# A nanobody against the strand and helix of an anti-sigma factor antagonist

The surface this nanobody covers is an exposed β-strand edge and the helix beside it, on an anti-sigma factor antagonist from Micrococcales. A strand edge offers backbone hydrogen bonds, while a helix presents mostly side chains.

Target sequence: MGRLRPRGVERDHPGRALSWPQGPVHRRKADRPVNLTVTSGSAYAVIALEGRLTAPGVPRLRSAISELVDGGSNRVVIDLAGTEFVDSSGLGALIGGLKSARLAGGDLRIARVTEPVRRVLKLTNLDRVLREYDTVEAAFDER

Starting nanobody: DVQLQASGGGSVQAGGSLRLSCVASQNIDKLVSWGWYRQVPGSQRERVALIGKGFIIYAGSVEGRFTISRDNAKNSIYLQMNNLKPEDSAVYYCRALHDNVYWGQGTQVTVSS

In silico complex, binder last:
């Protein structure tokens, strides 16, 4: 069972069980926001992720996609080579980005998916909507 | 509401470097994004580099050659432009997004062969 564990407790939730972070203990070690490197080109833009794609990183990923799409870059590749973990919030951000790109007449595709993340995509049936590609260059290569 | 003052343009030979600066009139913590666009006569402005909250966007044509940075204490961003090429010649504009989009005055960059 390689599923993410969003059940019952969200890591960034404020609303229900009070978790912690920490008595005073911080959760920063486990929930560092993913690092993003973004390059926009004429054919497509690339967002390369490094680290864990979880709730703390969702706002920055959504904002990066919004800036790309609003600026006319509606074909987006998410390069996942540096990401070995994704939770339900991270999956939601990818799906939200897909919707945004498609509404703007483009698409969002994923590339260089690691085995742990691939297992999560299959278990959640999101591999049906987020087609993976072996390389970034192949993602928008003619169809 | 937000006033932006850009500077640092000039003339340089291909392979040279320039550093652009942009100073904001207000605290930059509230900006959604802040960066540089450029425009060649007869074309639309194109994004060159932009700092958002937790990310940076570079145009592919400048990646590896240009570096955007921020100095919060001076309410400033900078664009370090290395290995300049003639196709980098343009008017460069500082752009900030808060409640609206704000533009600074352009600064000319001219790169000669």

Every structure and binding effect described here is computed rather than measured. Residues are numbered sequentially along each chain, not by an antibody scheme.

At the start, binder Ile56, Tyr58 and Gly60 pair with the target strand at Val38 and Ser40, and binder Phe55 and Ile57 rest against both strand and helix. Binder Ser33, Arg47 and Leu50 gather around Glu67 of the target helix. Each variant is made from the best design so far, the current lead, and compared with it.

## CDR2 between strand and helix

Q: What does F55Y/R95Y do to the starting nanobody?

A: The variant is predicted to bind far more weakly and is dropped. Before the swaps, Phe55 in CDR2 lies against target Leu36, Ser63, Ala64 and Glu67, while Arg95 in CDR3 only grazes Glu67. The variant cannot be placed reliably, so its contacts are unknown. Burying a tyrosine hydroxyl may be costly, but either swap could be responsible.

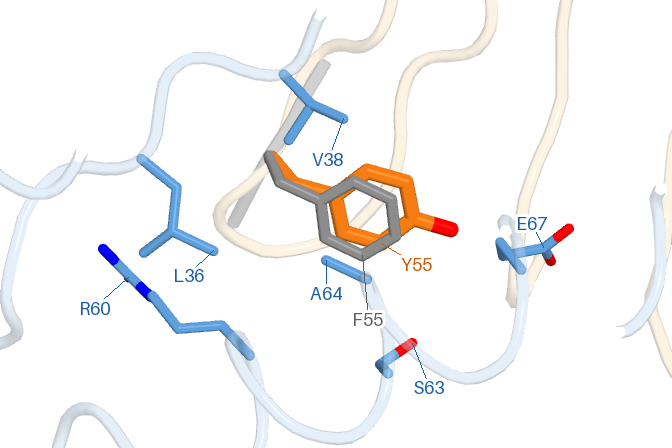
F55Y is laid onto the earlier pose near target Leu36, Ser63, Ala64 and Glu67, with the old side chain gray, the new one orange and target residues blue. Each close-up shows one of several predicted models, with close polar atoms joined by dashes; a bond that most other predictions lack is treated as absent in the text.

Q: How does F55W/I57M fare?

A: It is expected to be a stronger binder and becomes the current lead. Trp55 keeps the phenylalanine's partners, reaches target Arg60 and hydrogen-bonds to target Ser63. Met57 touches target Val38 and Leu68, as isoleucine does. Binder Gly54 gains a backbone hydrogen bond with target Leu36, while binder Glu63 loses its bond to target Thr39. The indole, with its larger face and NH donor, plausibly suits this partly polar patch, although the two swaps cannot be credited separately.

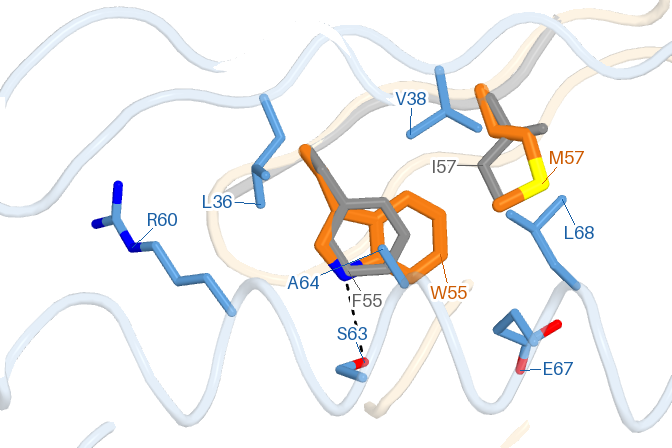
F55W/I57M appears among target Leu36, Val38, Arg60, Ser63 and Leu68, with the old binder laid onto the new pose.

Q: What follows from K53Q/W55R?

A: Predicted binding is much weaker, so the lead stands. In the lead, binder Lys53 brushes target Arg60 and Trp55 spans strand and helix; the variant has no dependable placement. A likely cause is the exchange of a broad ring for a flexible positive side chain near Arg60, though the effect of Gln53 is not isolated.

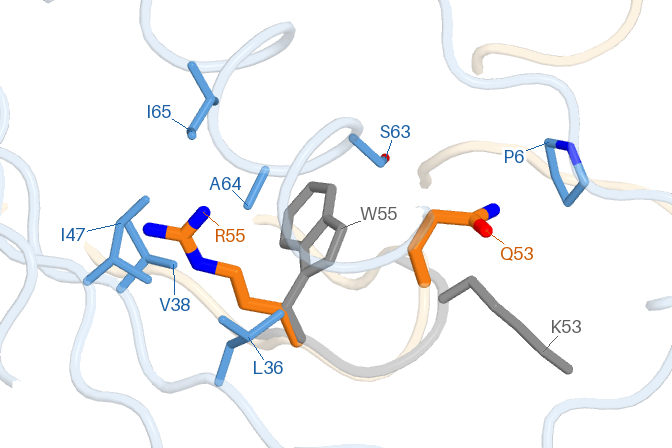
K53Q/W55R is overlaid on the earlier pose beside target Leu36, Val38, Ser63 and Ala64.

Q: What is the effect of I56K?

A: The variant is predicted to bind about as tightly, and the lead keeps Ile56. Either residue makes backbone hydrogen bonds with target Leu36 and Val38. Strand pairing uses main-chain atoms, which probably explains why a new charge matters so little.

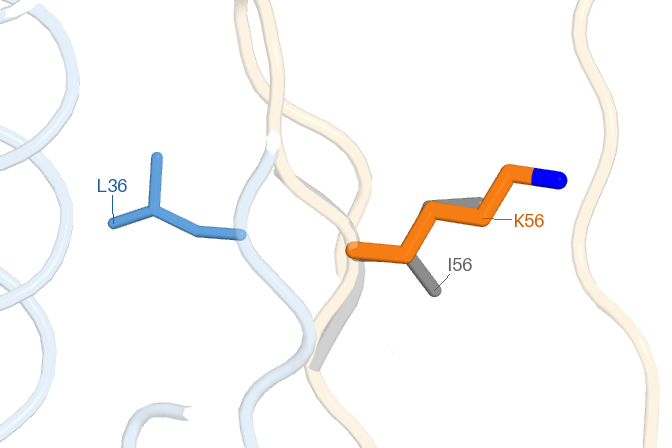
I56K is shown next to target Leu36.

## The side chains of the helix

Q: How does the charge reversal K53E turn out?

A: This variant is predicted to bind far more tightly and takes over as the current lead. Where Lys53 scarcely meets target Arg60, Glu53 forms a salt bridge with it. The gain belongs to this swap alone, but it could come from adding an attraction, from removing a repulsion between positive charges, or from both.

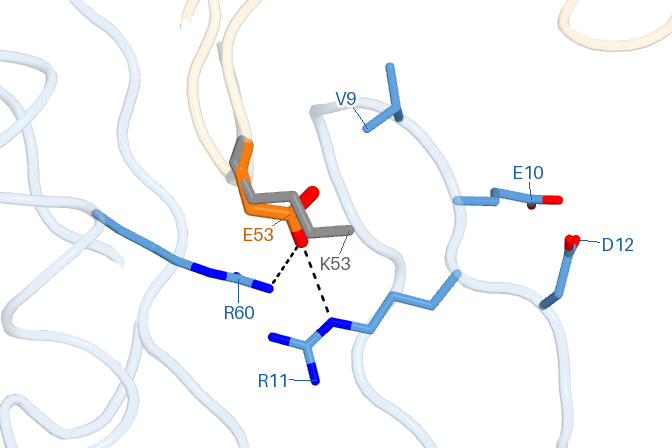
K53E is shown with target Arg60 and the stretch from Val9 to Asp12.

Q: What happens with W34I/L97K?

A: A stronger binder is expected, and both swaps join the lead. In CDR3, Leu97 makes only glancing contact with target Glu67, whereas Lys97 forms a salt bridge with target Asp70. Position 34 in CDR1 has no lasting target contact before or after. A positive charge beside this acidic part of the helix is the likelier explanation, but an indirect contribution from Ile34 remains possible.

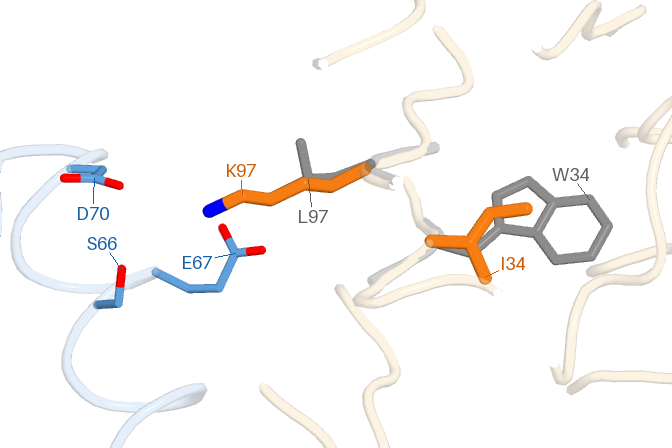
W34I/L97K is shown with target Ser66, Glu67 and Asp70.

Q: What does W55L do?

A: It is predicted to make the nanobody bind far more weakly, and it is discarded. Trp55 touches target Leu36, Arg60, Ser63, Ala64 and Glu67, but with leucine no trustworthy pose emerges. Leucine is smaller and has neither a flat ring nor a side-chain donor for Ser63. This lone swap suggests that hydrophobicity by itself is not enough here.

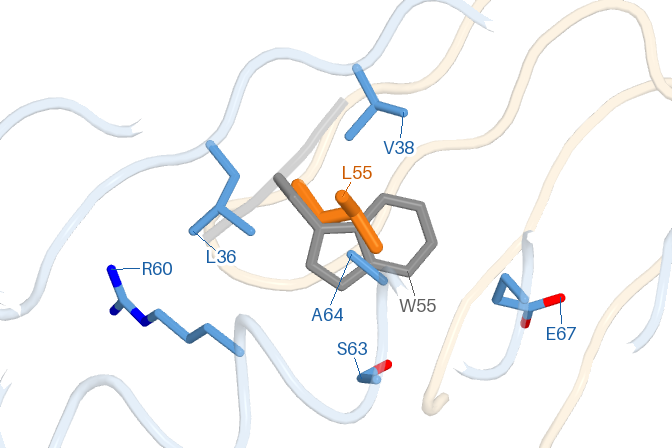
W55L is placed on the earlier pose among target Leu36, Arg60, Ser63, Ala64 and Glu67.

## CDR2 and CDR3

Q: How does I56L/N100R compare with the current lead?

A: Predicted binding is about the same, and neither swap is kept. Leu56 retains the backbone bonds to target Leu36 and Val38, and binder position 100 makes no consistent contact as asparagine or arginine. The pose shifts, for reasons these contacts do not explain.

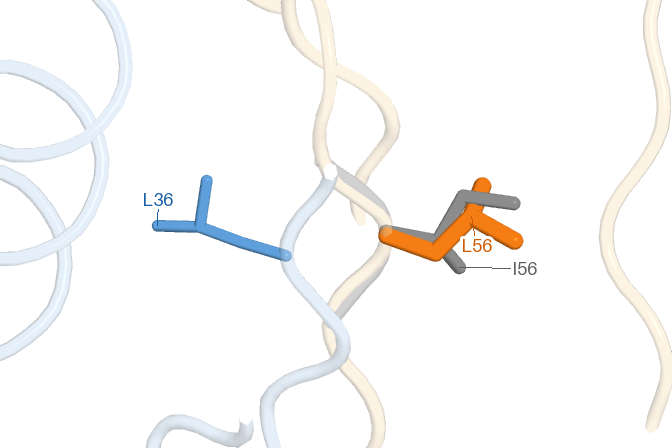
I56L is shown beside target Leu36, with the old binder laid onto the new pose.

Q: What comes of Y58L/R95N?

A: The variant is expected to be a comparable binder, leaving the lead in place. Leu58 preserves the backbone pairing with target Val38 and Ser40. In the lead, Arg95 now forms a salt bridge with target Glu67, which Asn95 gives up. Binder Ser33 also loses its hydrogen bond to Glu67, and Trp55 its contact with target Arg60. However, binder Arg47 and Lys97 gain salt bridges to Glu67 and Met57 settles against it, so neighbors may make up the loss.

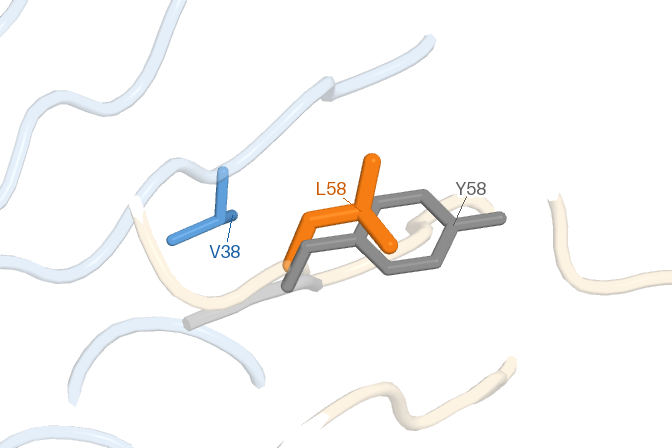
Y58L is shown with target Val38.

Q: Where does W55Y/R95Y land?

A: It is predicted to bind more weakly and is set aside. Tyr55 touches target Val38, Ser63 and Ala64, but lacks tryptophan's reach to Leu36, Arg60 and Glu67 and its hydrogen bond to Ser63. Tyr95 replaces the salt bridge to Glu67 with a hydrogen bond.

Binder Glu53 loses its bridge to Arg60, and Gly54 and Ile56 lose their backbone bonds to Leu36. New contacts, from binder Met57 to target Glu67 and binder Glu63 to target Thr39, apparently do not compensate. The losses cluster around position 55, which points to that swap without clearing the other.

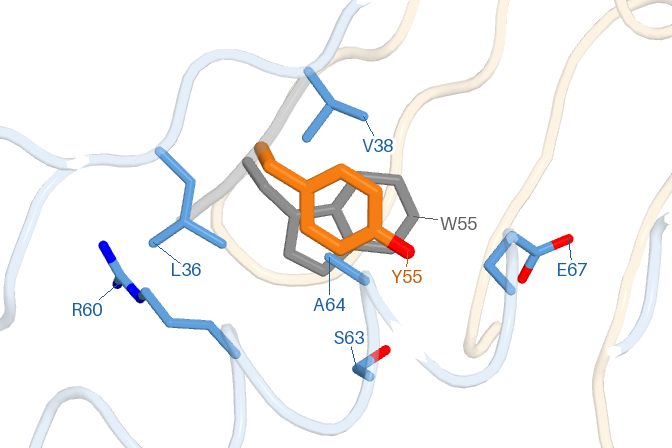
W55Y is shown among target Leu36, Val38, Arg60, Ser63 and Ala64.

## The strand edge

Q: What does an aromatic ring do in I56F?

A: Predicted binding stays level, and the lead is unchanged. Phe56 makes the same backbone bonds to target Leu36 and Val38 as isoleucine, and the ring finds no new partner.

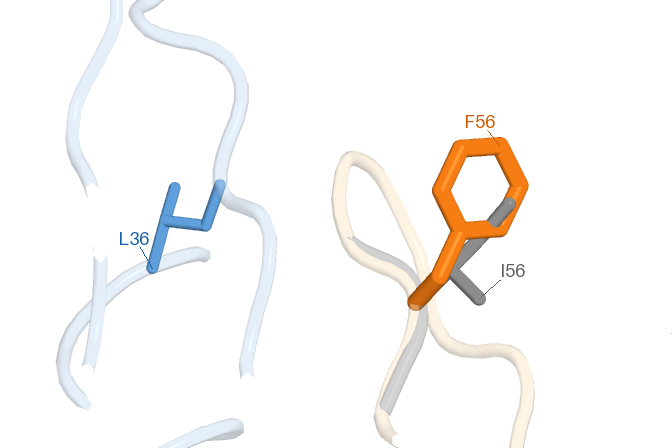
I56F is shown beside target Leu36.

Q: And a negative charge, in I56D?

A: This variant is expected to bind about as well as the lead and is not adopted. Aspartate is generally a poor strand former, yet the pairing with target Leu36 and Val38 holds.

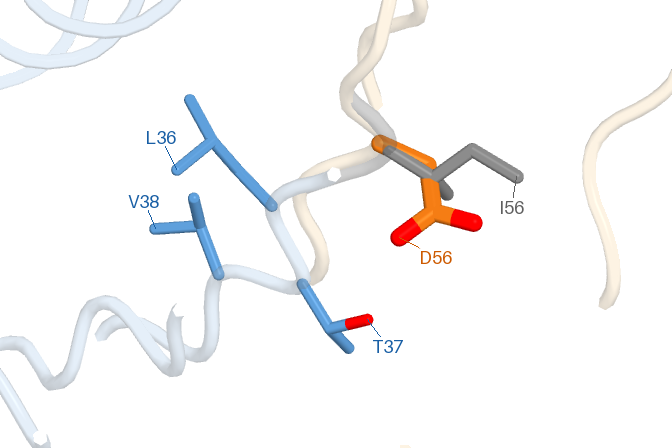
I56D is shown along target Leu36, Thr37 and Val38.

Q: How does I56K behave now that the lead carries Ile34, Glu53 and Lys97?

A: It is again predicted to bind with similar strength, so Ile56 stays. The backbone bonds to target Leu36 and Val38 persist. Aliphatic, aromatic, acidic and basic residues all fare alike, suggesting that this position contributes mainly its backbone.

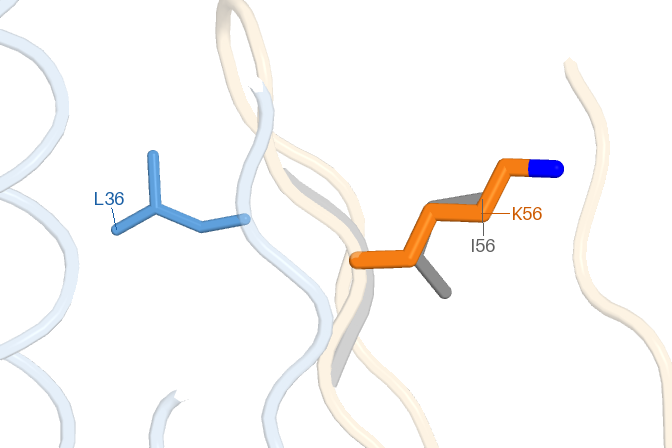
I56K is drawn with target Leu36.

Q: What is the result of E53T/Y58V?

A: The prediction is for essentially unchanged binding, and the lead remains. Val58 keeps the backbone bonds to target Val38 and Ser40, while Thr53 gives up the salt bridge and merely skims target Arg60. The earlier gain from K53E may therefore owe more to removing lysine than to forming the bridge, unless Val58 is offsetting a loss.

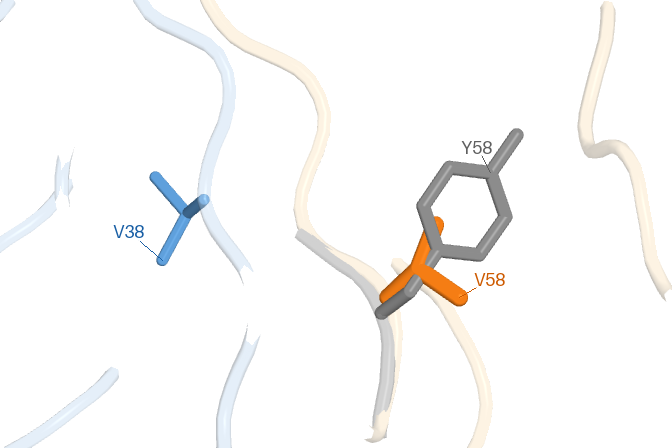
Y58V is shown at target Val38, with the old binder laid onto the new pose.

## CDR1 and CDR2 against the helix

Q: How does S33P/W55F perform?

A: It is expected to be a much weaker binder and is not carried forward. Pro33 touches target Glu67 but cannot donate serine's hydrogen bond. Phe55 keeps most of tryptophan's partners and adds target Val38, but loses the Arg60 contact and the hydrogen bond to Ser63. The binder's Glu53 salt bridge also disappears, as do the bonds from Gly54 and Ile56 to target Leu36. Both the smaller ring and proline's rigid backbone could contribute.

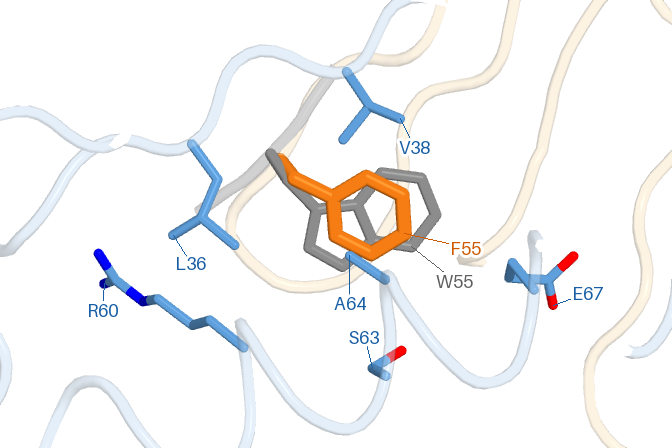
W55F is shown among target Leu36, Val38, Arg60, Ser63 and Glu67.

Q: What does E53T/W55Y do?

A: The variant is predicted to bind far more weakly, and the lead holds. Thr53 loses the salt bridge and only brushes target Arg60 and Ser63. Tyr55 hydrogen-bonds to the backbone of Ser63, but its packing shrinks to target Ser63 and Ala64. Binder Gly54 and Ile56 again let go of target Leu36, while binder Met57 and Glu63 pick up target Glu67 and Thr39, respectively. Since Thr53 is tolerated alongside Val58, the loss of tryptophan is the likelier cause.

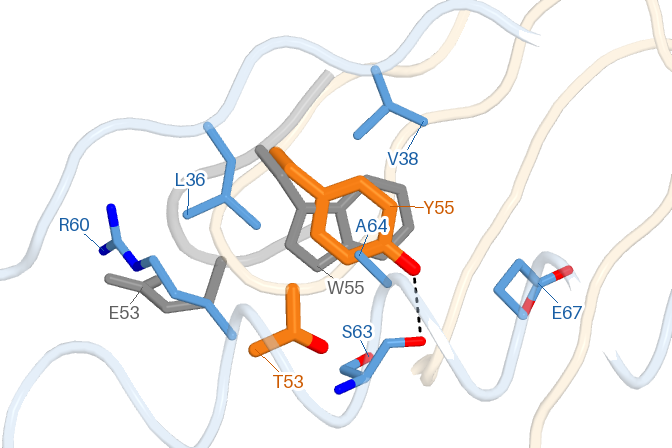
E53T/W55Y is shown with target Leu36, Arg60, Ser63 and Ala64.

## The whole interface

The best design carries W34I/K53E/F55W/I57M/L97K. It is predicted to bind far more tightly than the starting nanobody, with a confidently modelled interface.

Final sequence: DVQLQASGGGSVQAGGSLRLSCVASQNIDKLVSIGWYRQVPGSQRERVALIGEGWIMYAGSVEGRFTISRDNAKNSIYLQMNNLKPEDSAVYYCRAKHDNVYWGQGTQVTVSS

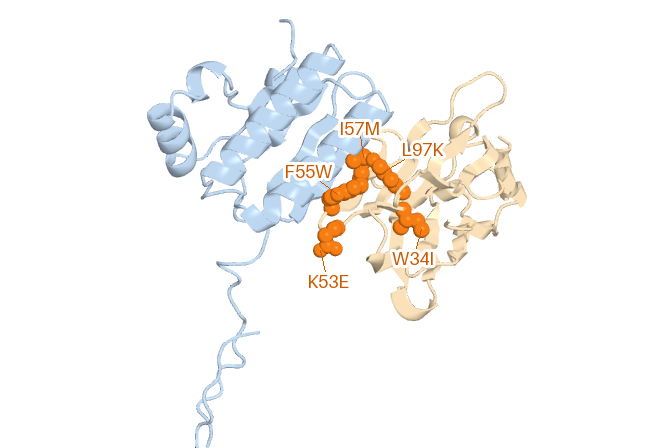
The final complex shows the target in pale blue and the binder in pale orange, with side chains that differ from the start as orange spheres.

The predictions favor tryptophan at binder position 55, where it spans strand and helix and seems to support the neighboring backbone pairing with target Leu36. Every variant that replaces it is expected to bind more weakly, although only leucine is tried alone. Nearby, hydrophobic Met57 covers target Val38, Ala64 and Leu68.

Along the strand, binder positions 54, 56, 58 and 60 supply backbone hydrogen bonds. Position 56 accepts widely varied side chains and position 58 appears to accept leucine or valine, with no predicted gain at either.

Along the helix, the predictions favor compatible charges: glutamate, or perhaps neutral threonine, at binder position 53 near target Arg60, and lysine at 97 near target Asp70. Binder Ser33, Arg47 and Arg95 provide polar partners for target Glu67, though Arg95 appears replaceable. The choices to avoid are lysine at 53, a smaller or charged residue at 55 and, less certainly, proline at 33 or tyrosine at 95.